# Reviewing a nanobody against a Neisseriaceae GNAT acetyltransferase

The nanobody covers a surface of helices and loops on a GNAT-family acetyltransferase from Neisseriaceae, where aromatic and aliphatic side chains lie among charged ones. Every structure here is computed, and every effect on binding is a call from a model's assessment of the interface, not a measurement.

Target: MPFMNITPLRPEHVEPLARALYLQWHDFAPWSSMDKIRAYYAECLNGENLPLAFAAVGKDGALLGSAALKRHDMEEFPQYEYWLGDVFVLPEHRGTGVGGLLIGHCLAAARQMRLPKLYLYTPDVQSVYEKYGWREIATCRHNGETVSVMELVLEGDGQSG

Starting nanobody: QVQLQESGGGLVQAGGSLRLSCAAAGRTKNLYSLGWFRQAPGKEREFVGTMYRKTGEAYYADSVKGRFIISRDNAKNTVYLQMNSLKPEDTAVYYCAAERGIYGFFPERWYWGQGTQVTVSS

Computed backbone of the complex, before any changes:
Amino acid sequence: MPFMNITPLRPEHVEPLARALYLQWHDFAPWSSMDKIRAYYAECLNGENLPLAFAAVGKDGALLGSAALKRHDMEEFPQYEYWLGDVFVLPEHRGTGVGGLLIGHCLAAARQMRLPKLYLYTPDVQSVYEKYGWREIATCRHNGETVSVMELVLEGDGQSG
Amino acid sequence: QVQLQESGGGLVQAGGSLRLSCAAAGRTKNLYSLGWFRQAPGKEREFVGTMYRKTGEAYYADSVKGRFIISRDNAKNTVYLQMNSLKPEDTAVYYCAAERGIYGFFPERWYWGQGTQVTVSS
């Protein structure tokens, strides 16, 4: 098991995350400039209101990856309020289970916030999310690609608290 | 079934240069990135760098940034690692590594070549 924690995103994580996202994804509008990416993650540092970003952090404080809970991630579906998105593992840390830990943490956080449902969209990894209980509910074009829109119902498990 | 074939390893003096190549064959349609890891004797395999097929950008580990350059040829399923200003610490078996294409997320799995030895003498 890797020696890592999932924590809220911190200011020192923003630059390495932005650089890695830009290199991989600068041909997509959300990640098309360093300043745009920096501004988005600065918004995620608030700690209480969505968007909230989480970081996987290694033994020496190194950033391993990030994921976010966000609102209204697709303008095509304004009726869907809460979204899992921006799941990204730095290339040097892929293949070590970081992505799954980030997704699991986001699910736990969403349940703790009592969000009723959590949406995501993906072009071709539906099977990754299906094992967590997401189901495809629509397909559409988004940023030049056909994506699946998936829904997870977050029913309360009856825990007192 | 992705087959990765490295070539170009060898012995080189410190301060010198060497160029590795990696050709991908088989089911290459969904290759997302093609890059390099290395493993020195007694150490864990370590990321060197990768090139994304979609953007054409390369991403490097800090230890090699500025000295190593990943490029690709027009045939598209081959990447090169140009290693400049080599140090004895760069001595390792270099493995070509591929990711299959999954937009936004990766299946957390690398596919590996067989490796090619690079030895940098002082």
């Amino acid at each position: 098991m890797p020696f890592m924690n999932i924590t809220p995103l911190r200011p020192e994580h923003v630059e390495p995350l932005a650089r890695a996202l830009y290199l991989q994804w600068h041909d997509f509008a959300p990640w098309s400039s360093m300043d745009k990416i920096r501004a988005y993650y600065a918004e995620c540092l608030n700690g209480e209101n969505l968007p909230l970003a989480f970081a996987a952090v290694g033994k020496d404080g190194a950033l391993l990856g990030s994921a976010a809970l966000k609102r209204h991630d697709m303008e095509e579906f304004p009726q869907y309020e809460y979204w899992l998105g921006d799941v990204f593992v730095l290339p040097e840390h892929r293949g070590t289970g970081v992505g799954g830990l980030l997704i699991g943490h986001c699910l736990a956080a969403a349940r703790q916030m009592r969000l009723p449902k959590l949406y995501l969209y993906t072009p071709d990894v539906q099977s990754v999310y299906e094992k967590y209980g997401w189901r495809e509910i629509a397909t559409c074009r988004h940023n030049g690609e056909t994506v699946s829109v998936m829904e997870l119902v977050l029913e309360g498990d009856g825990q007192s608290g | 079934q992705v087959q990765l074939q490295e070539s170009g390893g060898g012995l080189v003096q410190a301060g010198g240069s060497l160029r590795l190549s990696c050709a991908a064959a088989g089911r290459t349609k969904n290759l997302y990135s093609l890059g390099w890891f290395r493993q020195a004797p007694g150490k864990e395999r370590e990321f060197v760098g990768t090139m994304y097929r979609k953007t054409g950008e390369a991403y490097y580990a800090d230890s090699v940034k500025g000295r190593f350059i990943i490029s690709r040829d027009n045939a598209k399923n081959t990447v090169y690692l140009q290693m400049n200003s080599l140090k004895p610490e760069d001595t390792a078996v270099y493995y070509c590594a591929a990711e299959r294409g999954i937009y936004g997320f990766f299946p957390e799995r690398w596919y590996w070549g067989q490796g090619t030895q690079v030895t940098v003498s002082s």

Numbering runs sequentially along each chain, not by an antibody scheme. Mutations always refer to the binder, and each round is compared with the parent sequence, the best design so far.

## Round 1: Y52V

Y52V yields a binder predicted to grip the target far less firmly than the parent sequence. In CDR2, Y52 rests against target L23 and Q24 and hydrogen-bonds to Q24. The variant has no reliable pose, plausibly because valine is too short to replace the ring.

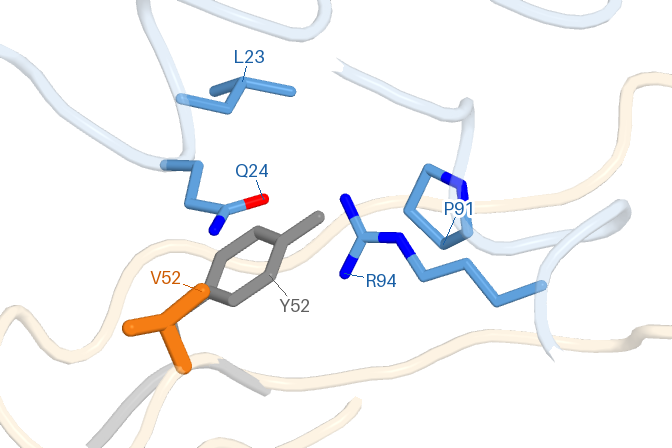
Y52V on the earlier pose, with the old side chain gray, the new one orange and target L23, Q24, P91 and R94 blue. Here and below, any dashes link polar atoms that lie close in one sampled model; the description keeps to bonds found in a majority of the models.

## Round 2: E57R+E99V+F106L

E57R+E99V+F106L renders the binder much less sticky in the prediction, with no dependable pose. It reverses the charge of E57, a CDR2 hydrogen-bond partner of target H26, and removes the salt bridge from CDR3's E99 to target R94. F106, also in CDR3, has no steady contact to lose. The individual effects cannot be separated.

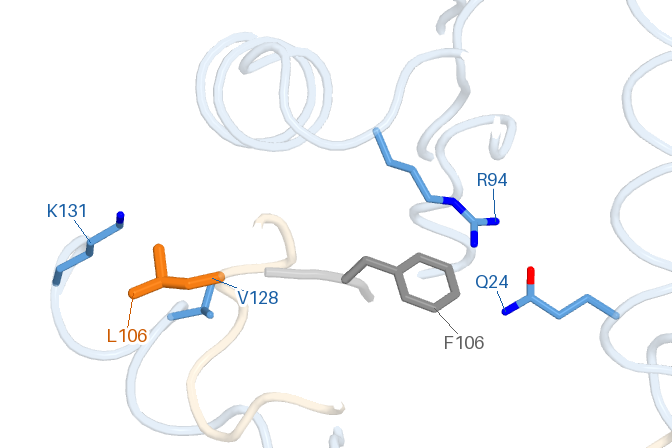
F106L on the earlier pose, with target Q24, R94, V128 and K131.

## Round 3: K54R

The K54R variant looks like a better binder in the model and becomes the parent sequence. In CDR2, lysine touches target D27 and forms a salt bridge with E145. Arginine pairs with both acids and also lies against target W25, which its broad, flat guanidinium group probably makes possible.

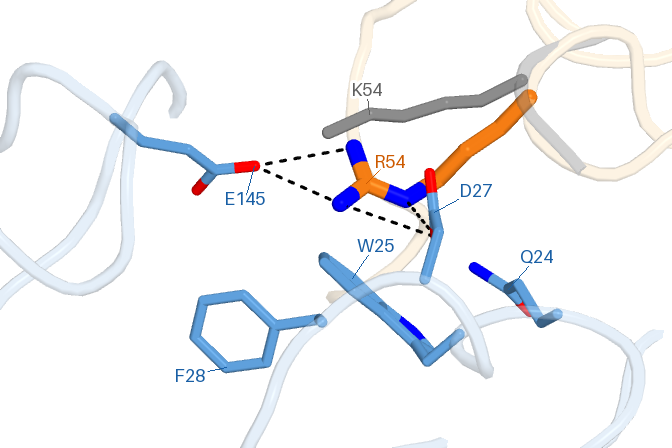
K54R with target W25, D27 and E145.

## Round 4: P107W

P107W yields a predicted grip about as firm as before and is not kept. The CDR3 proline only grazes target G95, whereas tryptophan leans on R94 and makes a backbone hydrogen bond with G95. Binder T50 and W110 also gain contacts, so the interface changes do not explain the tie.

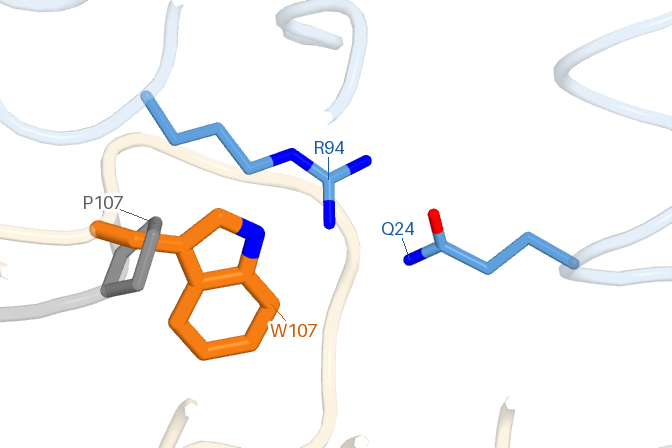
P107W with target Q24 and R94.

## Round 5: I102G+Y103P+P107W

I102G+Y103P+P107W leaves computed stickiness about unchanged, and the parent sequence stays. In CDR3, G102 turns a faint contact with target D124 into a backbone hydrogen bond, while P103 keeps target W25 but loses P123. W107 now meets target V125 and V128. Gains and losses may cancel.

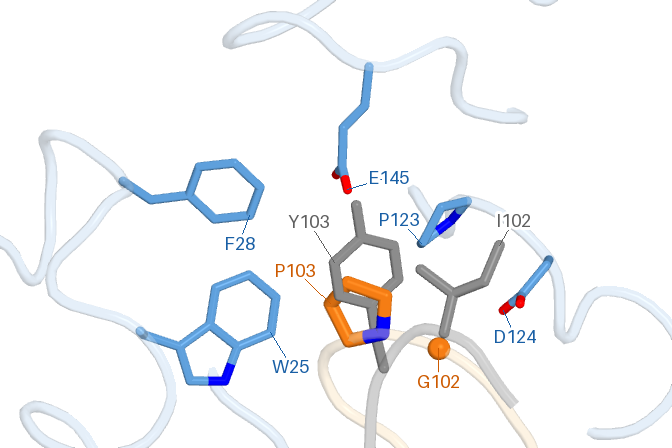
I102G and Y103P with target W25, P123 and D124.

## Round 6: T55V+E99T+F106A+W110Q

The T55V+E99T+F106A+W110Q variant looks like a far worse binder computationally and cannot be placed with confidence. It removes T55's hydrogen bond to the target L23 backbone, F106's contacts with target G99, I103 and V128, and W110's light touch on P91 and R94. As in round 2, the E99 salt bridge also goes, making it a suspect, though an unproven one.

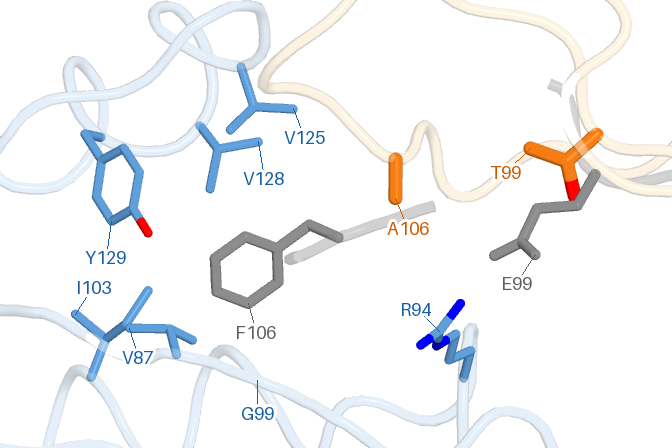
F106A and E99T on the earlier pose, with target R94, G99, I103 and V128.

## Round 7: F106M

F106M yields a binder expected to hold on about as firmly, and is not carried forward. Methionine leaves the hydrophobic patch around target I103 and V128 and just brushes G97. Binder Y32 and R54 lose contacts too. The tie suggests that the phenyl ring contributes little here.

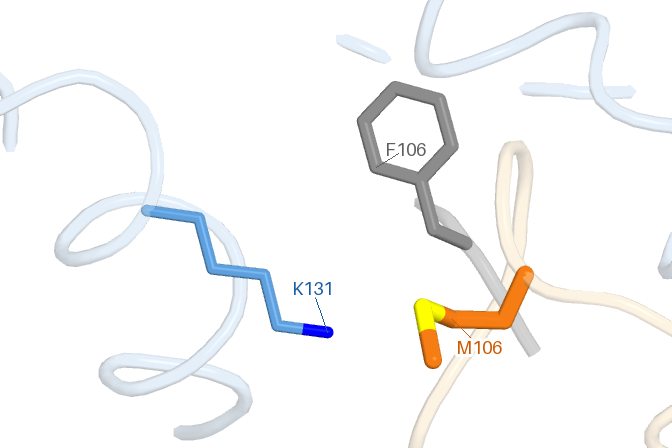
F106M with target K131, the old binder laid onto the new pose.

## Round 8: Y52R

Y52R renders the binder far less sticky in the model, with no trustworthy pose. Arginine has the length that valine lacks, but it replaces the ring against target L23 and Q24 with a flexible, charged chain. This position appears to need an aromatic face.

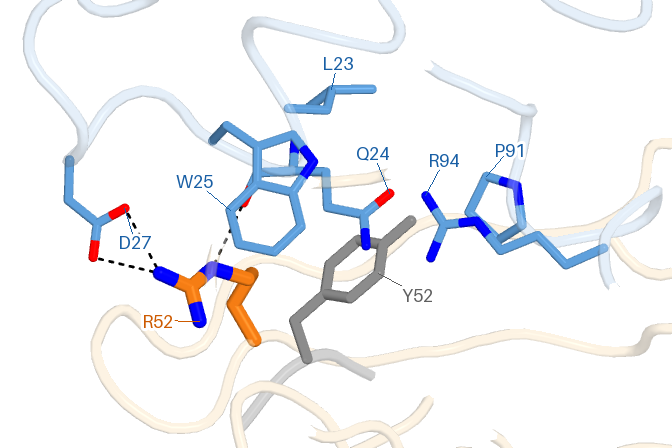
Y52R with target L23, Q24, P91 and R94.

## Round 9: Y52F+F105S+P107W+E108Q

The Y52F+F105S+P107W+E108Q variant looks like a better binder in the prediction, and all four mutations enter the parent sequence. F52 keeps target L23 and Q24 and adds P91, so the tyrosine hydroxyl seems dispensable.

In CDR3, S105 gives up phenylalanine's contact with target V87, W107 settles against target G100 and V128, and the previously unengaged position 108 skims R94. P107W alone was neutral, so the gain probably involves its companions.

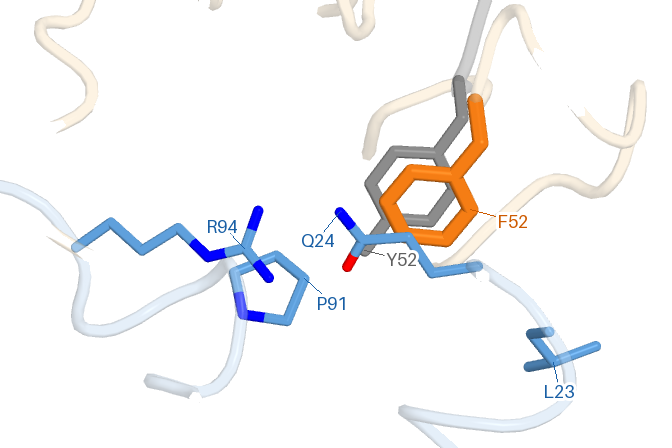
Y52F with target L23, Q24 and P91.

## Round 10: R54K+F106A+W110Q

R54K+F106A+W110Q yields a weaker predicted grip and is dropped. The pose shifts, and lysine loses arginine's salt bridge to target D27. A106 trades the patch around target V87 and I103 for L120, Y121 and Y129, while Q110 hydrogen-bonds to the G95 backbone. Round 3 points to R54K as a likely contributor.

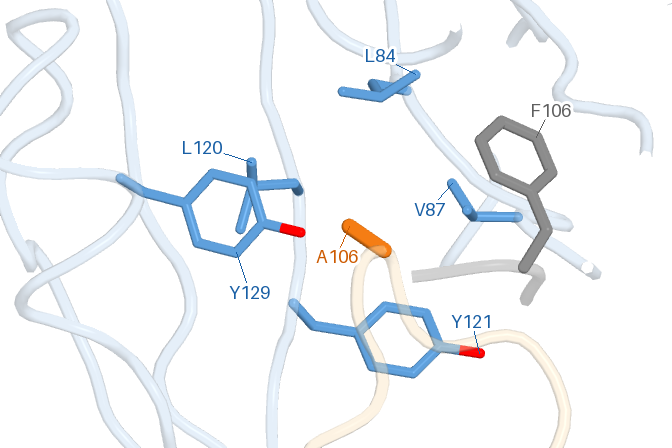
F106A with target L120, Y121 and Y129, the old binder laid onto the new pose.

## Round 11: F106S

F106S makes the binder neither more nor less sticky by computation, and is not kept. Phenylalanine touches target V87, V89, G99 and I103. Serine retains only G99, hydrogen-bonding to its backbone. That bond may compensate, or the ring may again matter little.

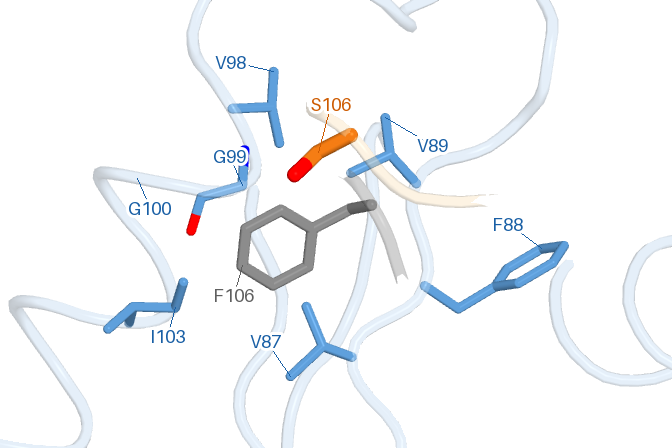
F106S with target V87, V89, G99 and I103.

## Round 12: Y32R+Y59F+S105R

The Y32R+Y59F+S105R variant looks like a much worse binder in the model. In CDR1, R32 trades a faint contact with target Q24 for W25 and a salt bridge to E145, while R105 pairs with target D73. But the pose moves: CDR2's F59, lacking a hydroxyl, loses the hydrogen bond to target E92, and binder E57 leaves H26. The new salt bridges apparently cannot offset this disruption.

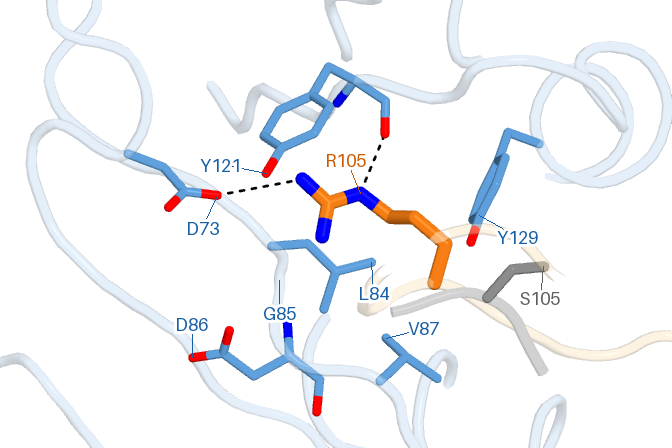
S105R with target D73 and Y121.

## Round 13: Y103P

Y103P yields a binder predicted to grip less firmly. Tyrosine has no steady contact in this parent sequence, while proline meets target W25, F28, W31 and Y121. However, the binder shifts, pulling E57 off target H26 and Y59 off A20. The same mutation sat in a neutral set in round 5, so its cost may depend on the surrounding loop.

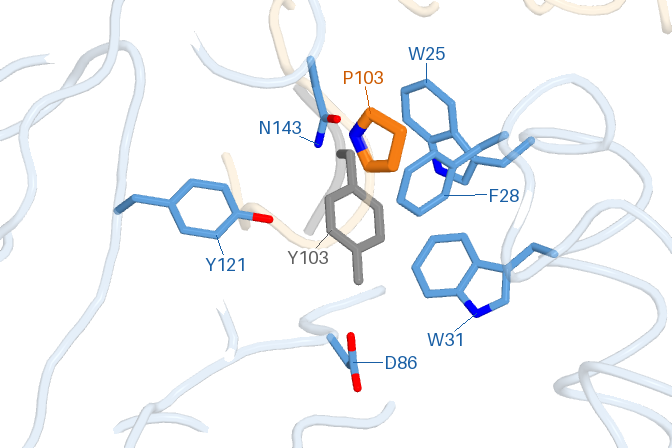
Y103P with target W25, F28, W31 and Y121.

## Round 14: F52Q+R54W+T55Y+I102Y

F52Q+R54W+T55Y+I102Y renders the binder far less sticky in the prediction, with no credible pose. CDR2 loses its ring against target L23, its charge beside D27 and its threonine hydrogen bond all at once. I102 has no steady contact to lose. Earlier rounds implicate positions 52 and 54, but neither is isolated here.

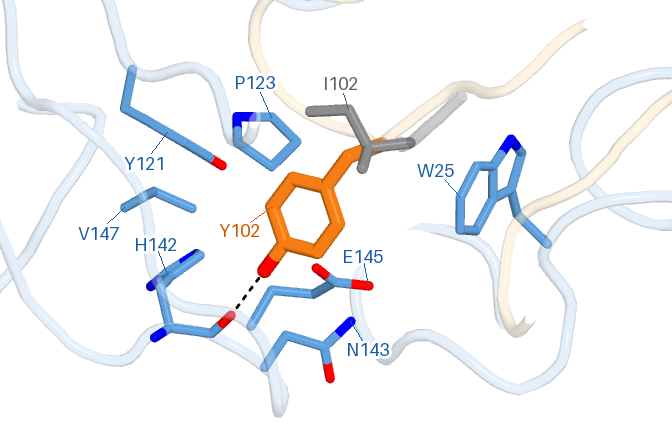
I102Y with target W25, Y121, P123 and E145.

## Round 15: Y32N

The Y32N variant looks like a better binder computationally and becomes the parent sequence. Tyrosine has only a glancing contact with target Q24 by now, whereas asparagine hydrogen-bonds to it. The compact amide may also let CDR3 settle, since I102, Y103 and W110 gain contacts with target D124, E145 and P91, respectively.

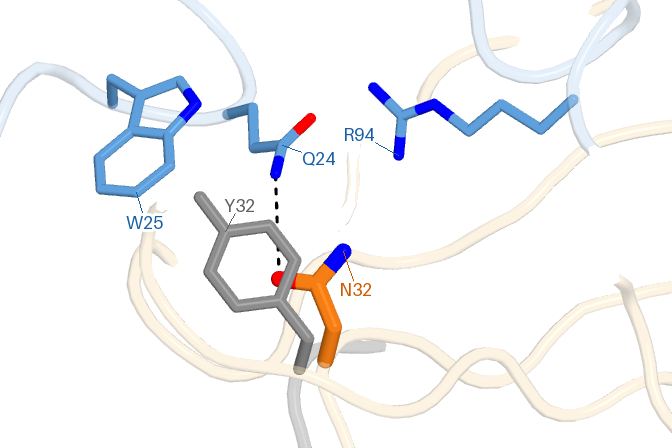
Y32N with target Q24, W25 and R94.

## Round 16: T55V

T55V yields about the same predicted grip and is not adopted. Valine matches threonine's shape but cannot hydrogen-bond to the target L23 backbone, and it keeps only H26. Binder R54 loses some packing while Y103 gains target W31. The hydroxyl therefore seems optional in this background.

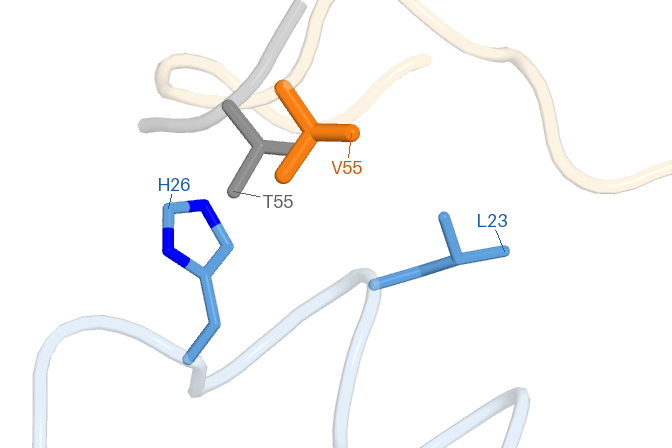
T55V with target L23 and H26, the old binder laid onto the new pose.

## Round 17: I102G+F106L+R109K

I102G+F106L+R109K renders the binder stickier in the model, and all three are kept. L106 exchanges target V87 for I103, V125, V128 and Y129, a hydrophobic cluster suited to leucine. G102 loses the backbone bond to target D124, and K109, like arginine, only grazes G95. Elsewhere, R54 gains target F28 and Y103 gains W31. No single mutation can claim the improvement.

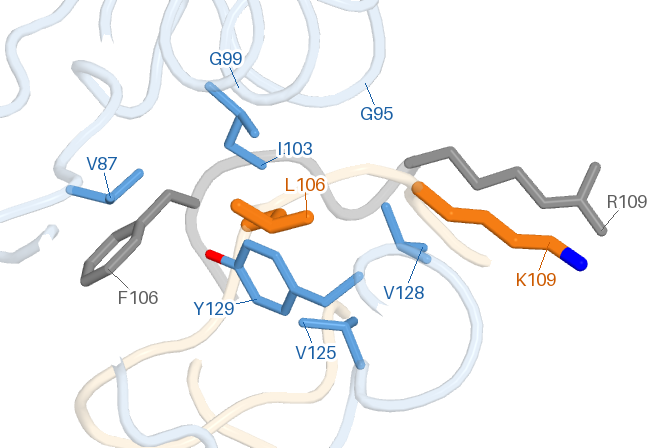
F106L and R109K with target G95, I103, V125, V128 and Y129.

## The resulting design

The best design overall carries Y32N+Y52F+K54R+I102G+F105S+F106L+P107W+E108Q+R109K. It is predicted to bind far better than the start, with a confidently modelled interface.

Final sequence: QVQLQESGGGLVQAGGSLRLSCAAAGRTKNLNSLGWFRQAPGKEREFVGTMFRRTGEAYYADSVKGRFIISRDNAKNTVYLQMNSLKPEDTAVYYCAAERGGYGSLWQKWYWGQGTQVTVSS

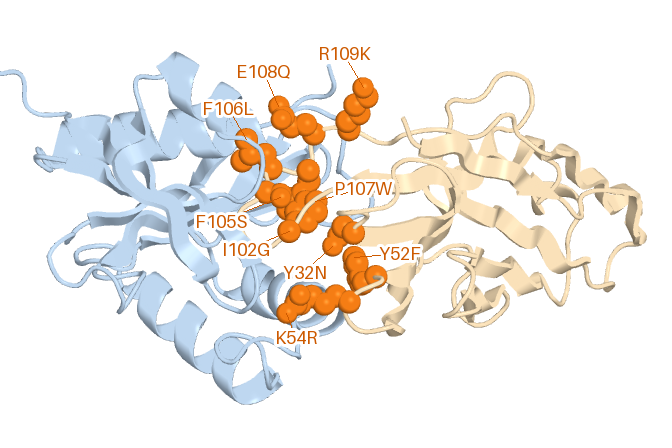
The final complex, with the target pale blue, the binder pale orange and side chains that differ from the start as orange spheres.

## What this target wants

The predictions favor an interface anchored by CDR2: an aromatic ring at binder position 52 against target L23, Q24 and P91, and arginine at 54 beside W25 and D27. They also favor a small amide at 32 to hydrogen-bond with target Q24. Binder E57, Y59 and E99 supply polar links to target H26, E92 and R94. They look worth keeping, although they are changed only in combinations.

CDR3 appears more forgiving. In the final model, Y103 sits among the target's aromatic residues, S105 hydrogen-bonds to target D124, L106 meets the hydrophobic cluster and W107 spans target Q24, W25, V89 and R94. Position 106 also tolerates methionine or serine, and CDR2 position 55 accepts valine.

The predictions argue against non-aromatic residues at 52, proline at 103 on its own, and new contacts that come at the price of shifting CDR2 from its seat.